Client: What is the target, and where is the site?

Consultant: It is a DUF2577 domain-containing protein from Paenibacillaceae, possibly just one domain of it. The site combines an acidic stretch of loop and helix with a neighboring strand-and-loop segment.

Client: The target sequence is: MALLIEGGPVSQFKALVREIGHNKDVDIEFATILAPLPDIRIKIDNMPIELDADDVTVCEHLRDHKREVTINGGEVVEMTVMSPIKAGDRVAVAMYADNQGYLVIDRI

The starting nanobody is: EVQLQASGGGLVQAGGSLRLSCAASRSLFSFFRMGWYRQAPGKQRELVASIYDNGITKYPDSVKGRFAISRDNAENTVYLQMNSLKPEDTAVYYCNTKSRTSEQFWGQGTQVTVSS

This is the structural model for those sequences.
């Protein structure tokens, strides 16, 4: 089946992801952060159940992590990057493993 | 209120097996997630197995392949089969359920001790 996608860039991306992910393995949904890490809680739109830290996996870039960086071409230094997640944030969530795996991808 | 009665803990030699049971006071169909957690002295509680209402199970790498969670819906009981036990599996094990309204319920702990 040929995929016809209309609308602006964000709408086209959402439609394509939904068409490609039509099988049972992956779906993209939007959620609201109810409580930040480490005891993260999220609410996926139109889903009655809140998901907690034991239900979800959070992508590394959204967690506290360390990176090696250079500043103005100087010596390599270690930067500590703090989680940016706050209550009220909107996030994209991948649902996988027959809708029981949940990956918090990024803020929107 | 949901009551969870955990049992089956004990002392076992390394390499041995134990089976934990968690009897619930209401139908397992009312739960979104059922699971087992453990806590060793001085450590944070950690999830060791979960089973969802559609039957999907999850395990951390530390126990994957050695532990198996299952349920008996007729007996309202959740099981944890623990094989190839190691001394580092020594902990108090707790069963937990999460309802479809996001309420969580905890059983009393059962001690598992794995001797070398």
């Amino acid at each position: 089946m040929a995929l016809l996608i209309e609308g602006g860039p964000v709408s086209q991306f959402k439609a394509l992801v939904r068409e490609i992910g039509h099988n049972k393995d992956v779906d993209i949904e939007f959620a609201t952060i109810l409580a930040p890490l480490p005891d993260i809680r999220i609410k996926i739109d139109n889903m009655p159940i809140e998901l907690d830290a034991d239900d979800v996996t959070v992508c590394e870039h959204l967690r506290d992590h360390k990176r090696e960086v250079t500043i103005n071409g100087g010596e390599v230094v270690e930067m500590t990057v703090m989680s940016p997640i706050k209550a009220g944030d909107r996030v994209a969530v991948a649902m996988y493993a027959d809708n029981q795996g949940y990956l918090v991808i990024d803020r929107i | 209120e949901v009551q969870l009665q955990a049992s089956g803990g004990g002392l076992v030699q390394a390499g041995g097996s134990l089976r934990l049971s968690c009897a619930a006071s209401r139908s397992l169909f009312s739960f979104f997630r059922m699971g087992w957690y453990r806590q060793a002295p001085g450590k944070q509680r950690e999830l060791v197995a979960s089973i969802y209402d559609n039957g999907i199970t999850k395990y951390p790498d530390s126990v994957k392949g050695r532990f198996a969670i299952s349920r008996d819906n007729a007996e309202n009981t959740v099981y944890l089969q623990m094989n190839s036990l190691k001394p580092e599996d020594t902990a108090v094990y707790y069963c937990n359920t999460k309802s479809r309204t996001s309420e969580q319920f905890w059983g009393q702990g059962t001690q598992v001790t794995v001797s070398s």

How are variants judged?

Consultant: All structures and outcomes here are computed, with no affinity measured. Each variant is compared with the template, the best design so far. Swaps are always in the binder, numbered sequentially rather than by an antibody scheme.

Client: Take F32I with R33N, in CDR1. F32 rests on target I49 and L51, while R33 forms salt bridges with target D52 and D55.

Consultant: The pair is predicted to bind far worse, with no reliable pose. Losing either the aromatic ring or the positive charge could be responsible.

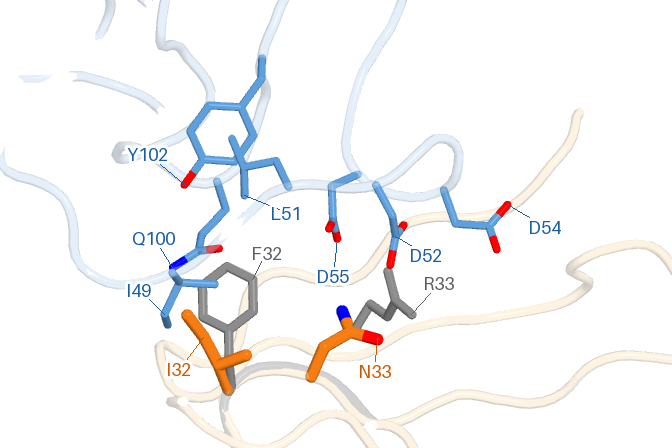
F32I and R33N overlaid on the template's pose near target I49, L51, D52 and D55, with old side chains gray, new ones orange and target residues blue. In every panel, a dashed line is a polar contact in that particular model; the text counts only contacts that most of the models share.

Client: What about R33P with R100K? Besides the R33 bridges, this involves CDR3's R100, which grazes target I49.

Consultant: It ranks far lower and cannot be placed confidently. Proline removes the charge and constrains the backbone, so it is the likelier cause, though neither swap is isolated.

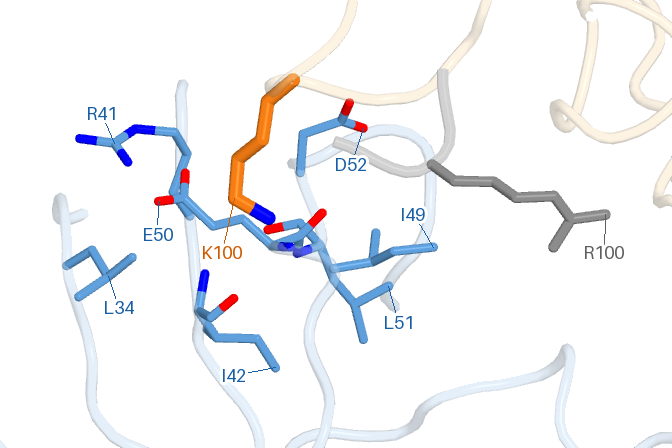
R100K overlaid on the template's pose near target I49 and E50.

Client: And Y52R, in CDR2? The tyrosine hydrogen-bonds to target D55 and lies against target Q100.

Consultant: This is predicted to bind worse. The arginine only brushes target Y102, and binder K58 shifts its backbone partner from target D55 to D54. Apparently little replaces the tyrosine's contacts here.

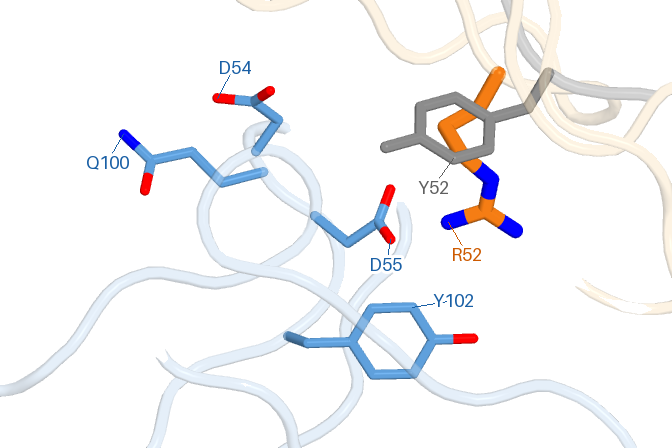
Y52R with target D54, D55, Q100 and Y102.

Client: Suppose Y52R comes with K98G. In CDR3, K98 bridges to target D52 and D55 and hydrogen-bonds to the target's E50 backbone.

Consultant: That is predicted to be severely damaging, and no dependable pose emerges. Since Y52R alone costs less, removing the lysine from the acidic patch probably adds to the harm.

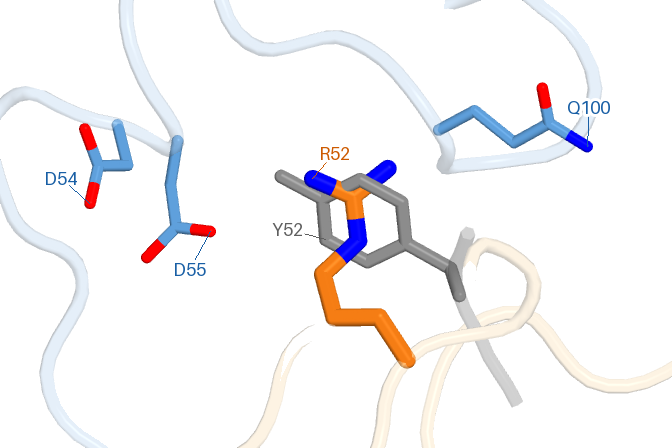
Y52R beside target D54, D55 and Q100.

Client: How about F32M with S102Y? F32 covers target I49 and L51; S102 hydrogen-bonds to the target's E50 backbone.

Consultant: The variant ranks much lower, its placement uncertain. Methionine may cover the hydrophobic pair poorly, or tyrosine may crowd the serine's spot.

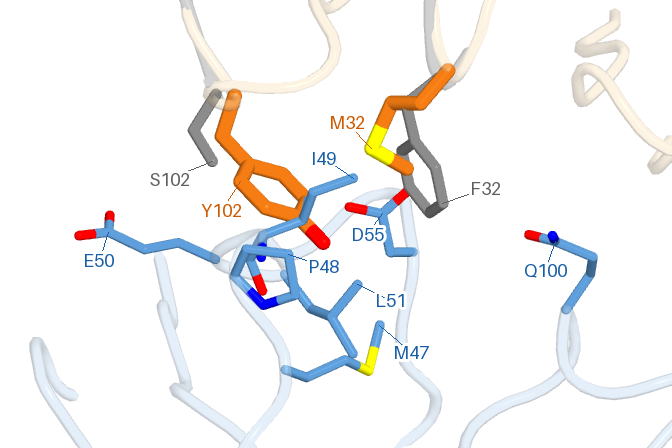
F32M and S102Y overlaid on the template's pose near target I49, E50 and L51.

Client: What does R100Y do to that glancing contact with target I49?

Consultant: It is predicted to be tolerated, ranking about level, so the template stays. The tyrosine merely skims target P48 and I49, suggesting a peripheral position.

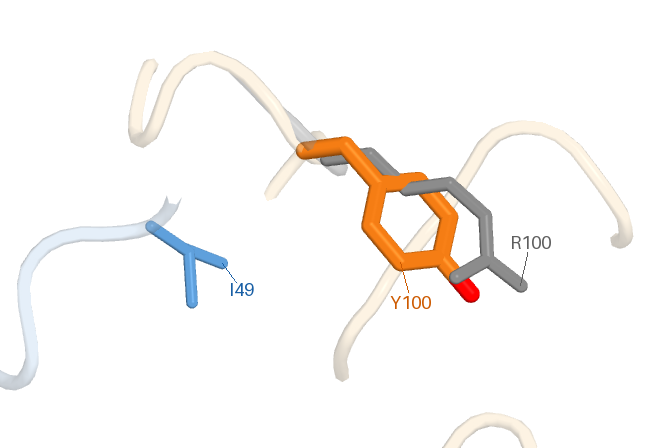
R100Y beside target I49.

Client: And R33G, at the arginine bridging target D52 and D55?

Consultant: Predicted binding is far worse, with no credible pose. This single swap shows the arginine matters, probably because it offsets two neighboring negative charges.

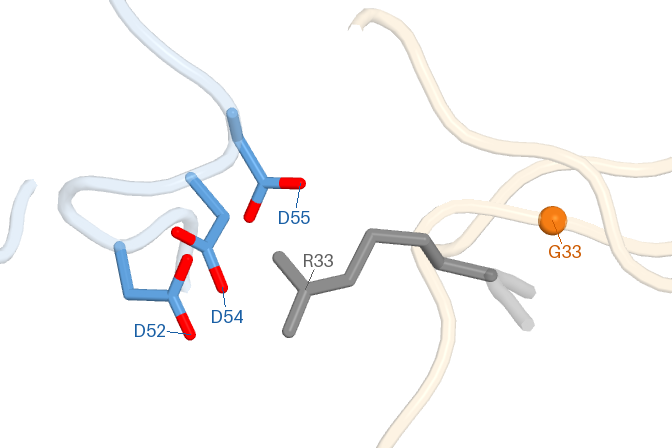
R33G with target D52, D54 and D55.

Client: Consider R33H with I56P. R33 holds those aspartates, and CDR2's I56 leans on target D98.

Consultant: Together they are predicted to be heavily damaging, leaving the pose unresolved. Histidine is shorter than arginine and mostly neutral, and proline could also distort CDR2.

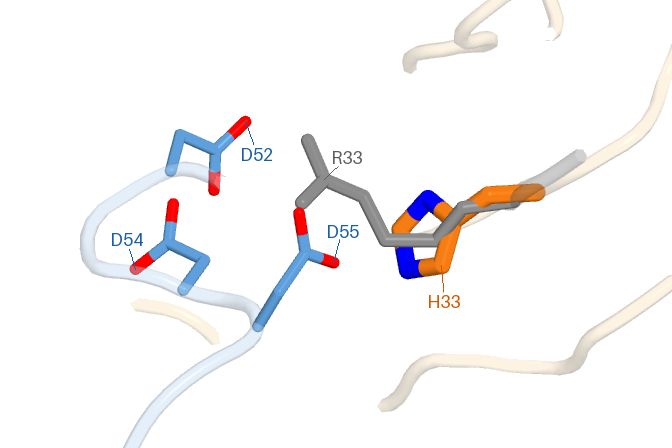
R33H overlaid on the template's pose near target D52, D54 and D55.

Client: What of D53N with K98R? Binder D53 hydrogen-bonds to target Q100; K98 engages target E50, D52 and D55.

Consultant: This ranks lower. Both new residues keep those contacts, but binder Q104 loses its hydrogen bond to target D52. The bulkier arginine may disturb its neighbor, though D53N could contribute.

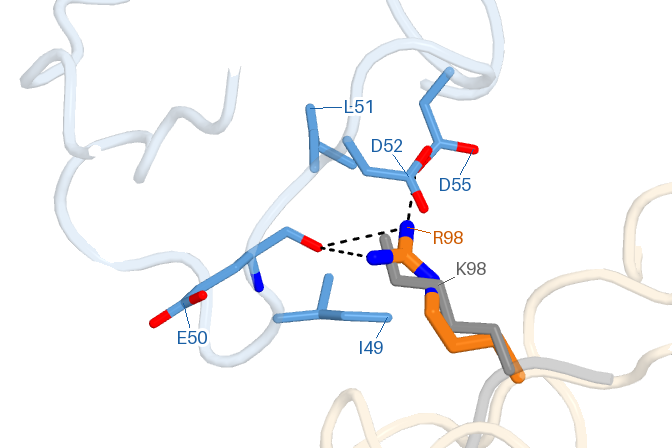
K98R with target E50, D52 and D55.

Client: And K98Y with S102M? Both old residues bond to the target's E50 backbone, and K98 also to its aspartates.

Consultant: They are predicted to bind much worse, and no convincing pose remains. Tyrosine lacks the charge and methionine the hydroxyl, so CDR3 plausibly loses both attachments.

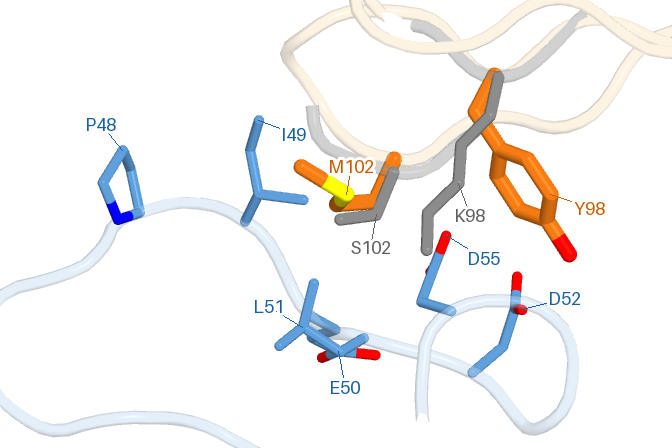
K98Y and S102M overlaid on the template's pose near target E50, D52 and D55.

Client: Take Y52R with N54L. Y52 bonds to target D55, and both it and N54 touch target Q100.

Consultant: The pair is predicted to bind better and becomes the template. R52 hydrogen-bonds to the backbone of target N99 and Q100, while L54 lies against that Q100 and bonds to it through its own backbone. Binder F32 also reaches target Y102. Because Y52R alone ranks lower, leucine seems to make the difference, perhaps by reseating CDR2, but N54L is not tried alone.

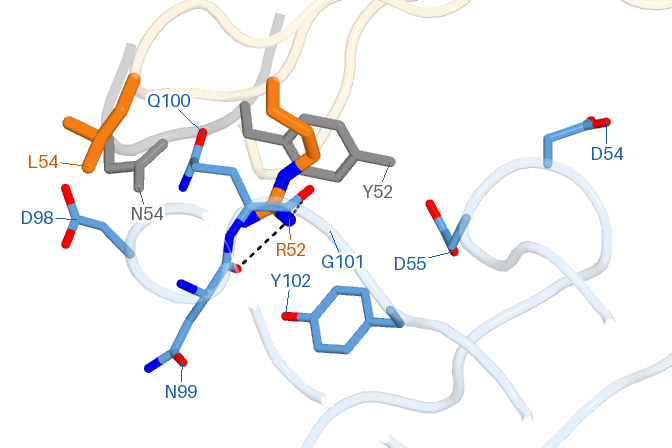
Y52R and N54L with target N99, Q100 and Y102.

Client: What about F29S with S99A? F29 has no consistent target contact, and S99 just grazes target I49.

Consultant: They are predicted to be advantageous, and both join the template. Neither gains a contact, and binder D53 loses a backbone bond to target Q100, so the contacts don't explain the gain.

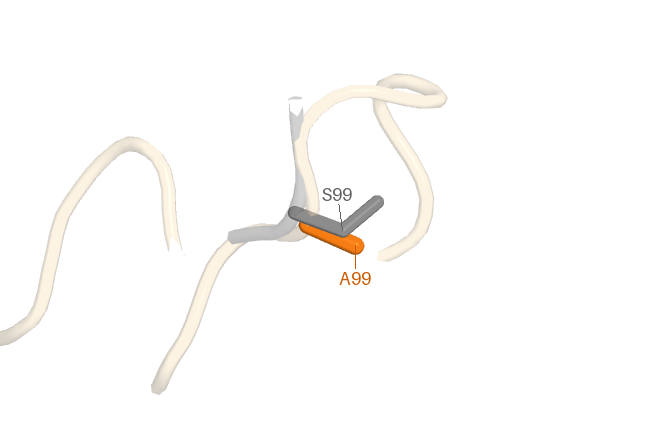
S99A, with no target residue close enough to draw.

Client: And R52Y with S102R? R52 engages target N99, Q100 and Y102; S102 bonds to the target's E50 backbone.

Consultant: This variant ranks far lower. Y52 recovers its bond to target D55, and R102 forms a salt bridge with target E50 but sits near target R41. That repulsion, or losing R52's bonds, may outweigh the new bridge.

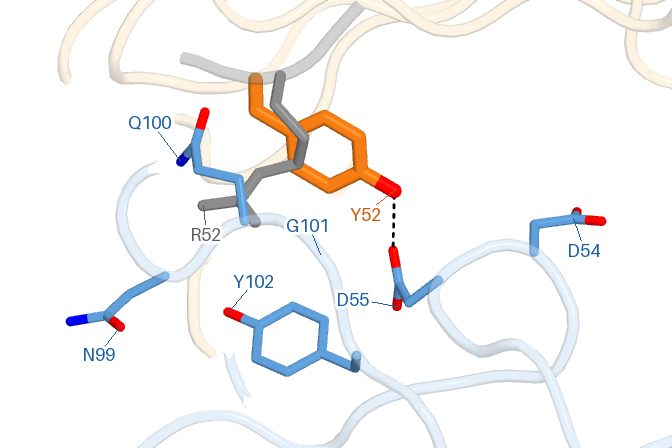
R52Y with target D55, N99, Q100 and Y102.

Client: How about I56Q with K98R? I56 now rests on target Q100, and K98 contacts target I49, E50, D52 and D55.

Consultant: The combination is predicted to be strongly damaging. Q56 touches target A97 and Q100, and R98 keeps the lysine's partners, but binder S102 loses its bond to target E50. Both K98R variants lose a nearby hydrogen bond, which suggests crowding without isolating it.

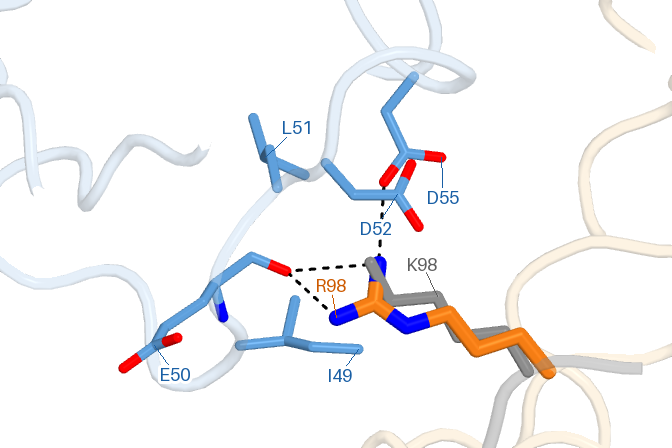
K98R with target I49, E50, D52 and D55.

Client: What happens with R100E, where the arginine skims target I49?

Consultant: Its rank is essentially unchanged, so the template stands. Glutamate makes the same faint contact, and binder D53 regains its backbone bond to target Q100. Charge seems unimportant at this position.

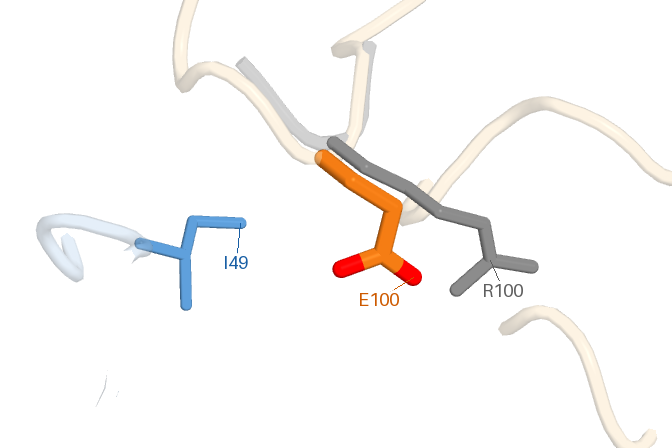
R100E beside target I49.

Client: And I56L, at the isoleucine against target Q100?

Consultant: It ranks higher and is carried forward. L56 nestles against target A97 and Q100 and adds a bond from its backbone to the latter, although binder R52 lets go of target N99. Leucine, branching farther from the backbone, may fit more comfortably.

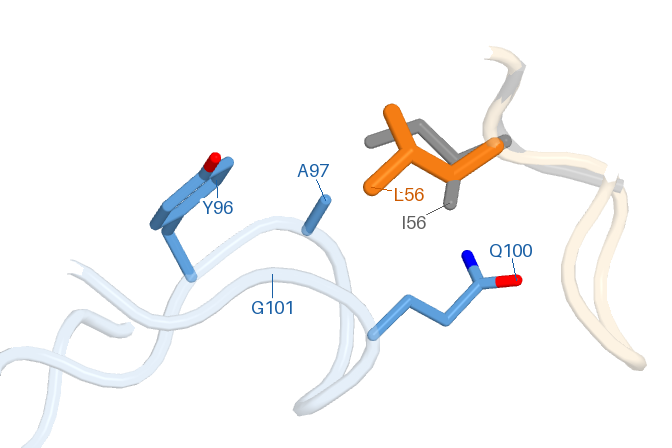
I56L with target A97 and Q100.

Client: What about R33D, at the bridges to target D52 and D55?

Consultant: It is predicted to bind far worse, without a trustworthy pose. The needed positive charge is gone, and aspartate probably repels the acidic patch.

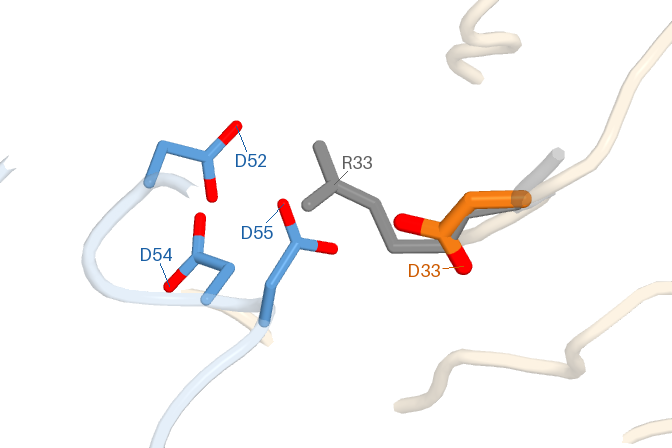
R33D overlaid on the template's pose near target D52, D54 and D55.

Client: Which design is best overall?

Consultant: The one carrying F29S, Y52R, N54L, I56L and S99A. It ranks far above the start, with a confidently predicted interface.

Its sequence is: EVQLQASGGGLVQAGGSLRLSCAASRSLSSFFRMGWYRQAPGKQRELVASIRDLGLTKYPDSVKGRFAISRDNAENTVYLQMNSLKPEDTAVYYCNTKARTSEQFWGQGTQVTVSS

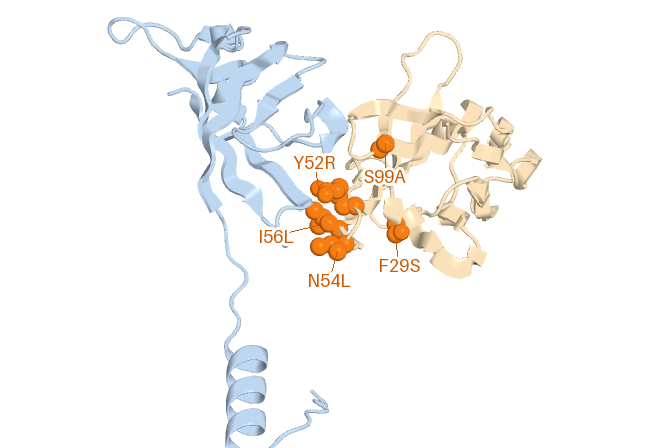
The final complex, with the target pale blue, the binder pale orange and side chains differing from the start as orange spheres.

Client: So what does this target want?

Consultant: The predictions favor positive charges facing target D52 and D55: arginine at binder 33 and, less firmly established, lysine at 98. Around target Q100, they favor leucines at binder 54 and 56, with arginine at 52 only in company with L54.

The best model also keeps binder F32 over target I49, L51 and Y102, binder S102 on the target's E50 backbone, and framework Y37 and L47 against target D54, though none is tested alone. Binder position 100 accepts varied chemistry.

The predictions argue against removing or reversing the charge at binder 33 and, on evidence from paired swaps only, against replacing binder K98 or putting bulky side chains at binder 102.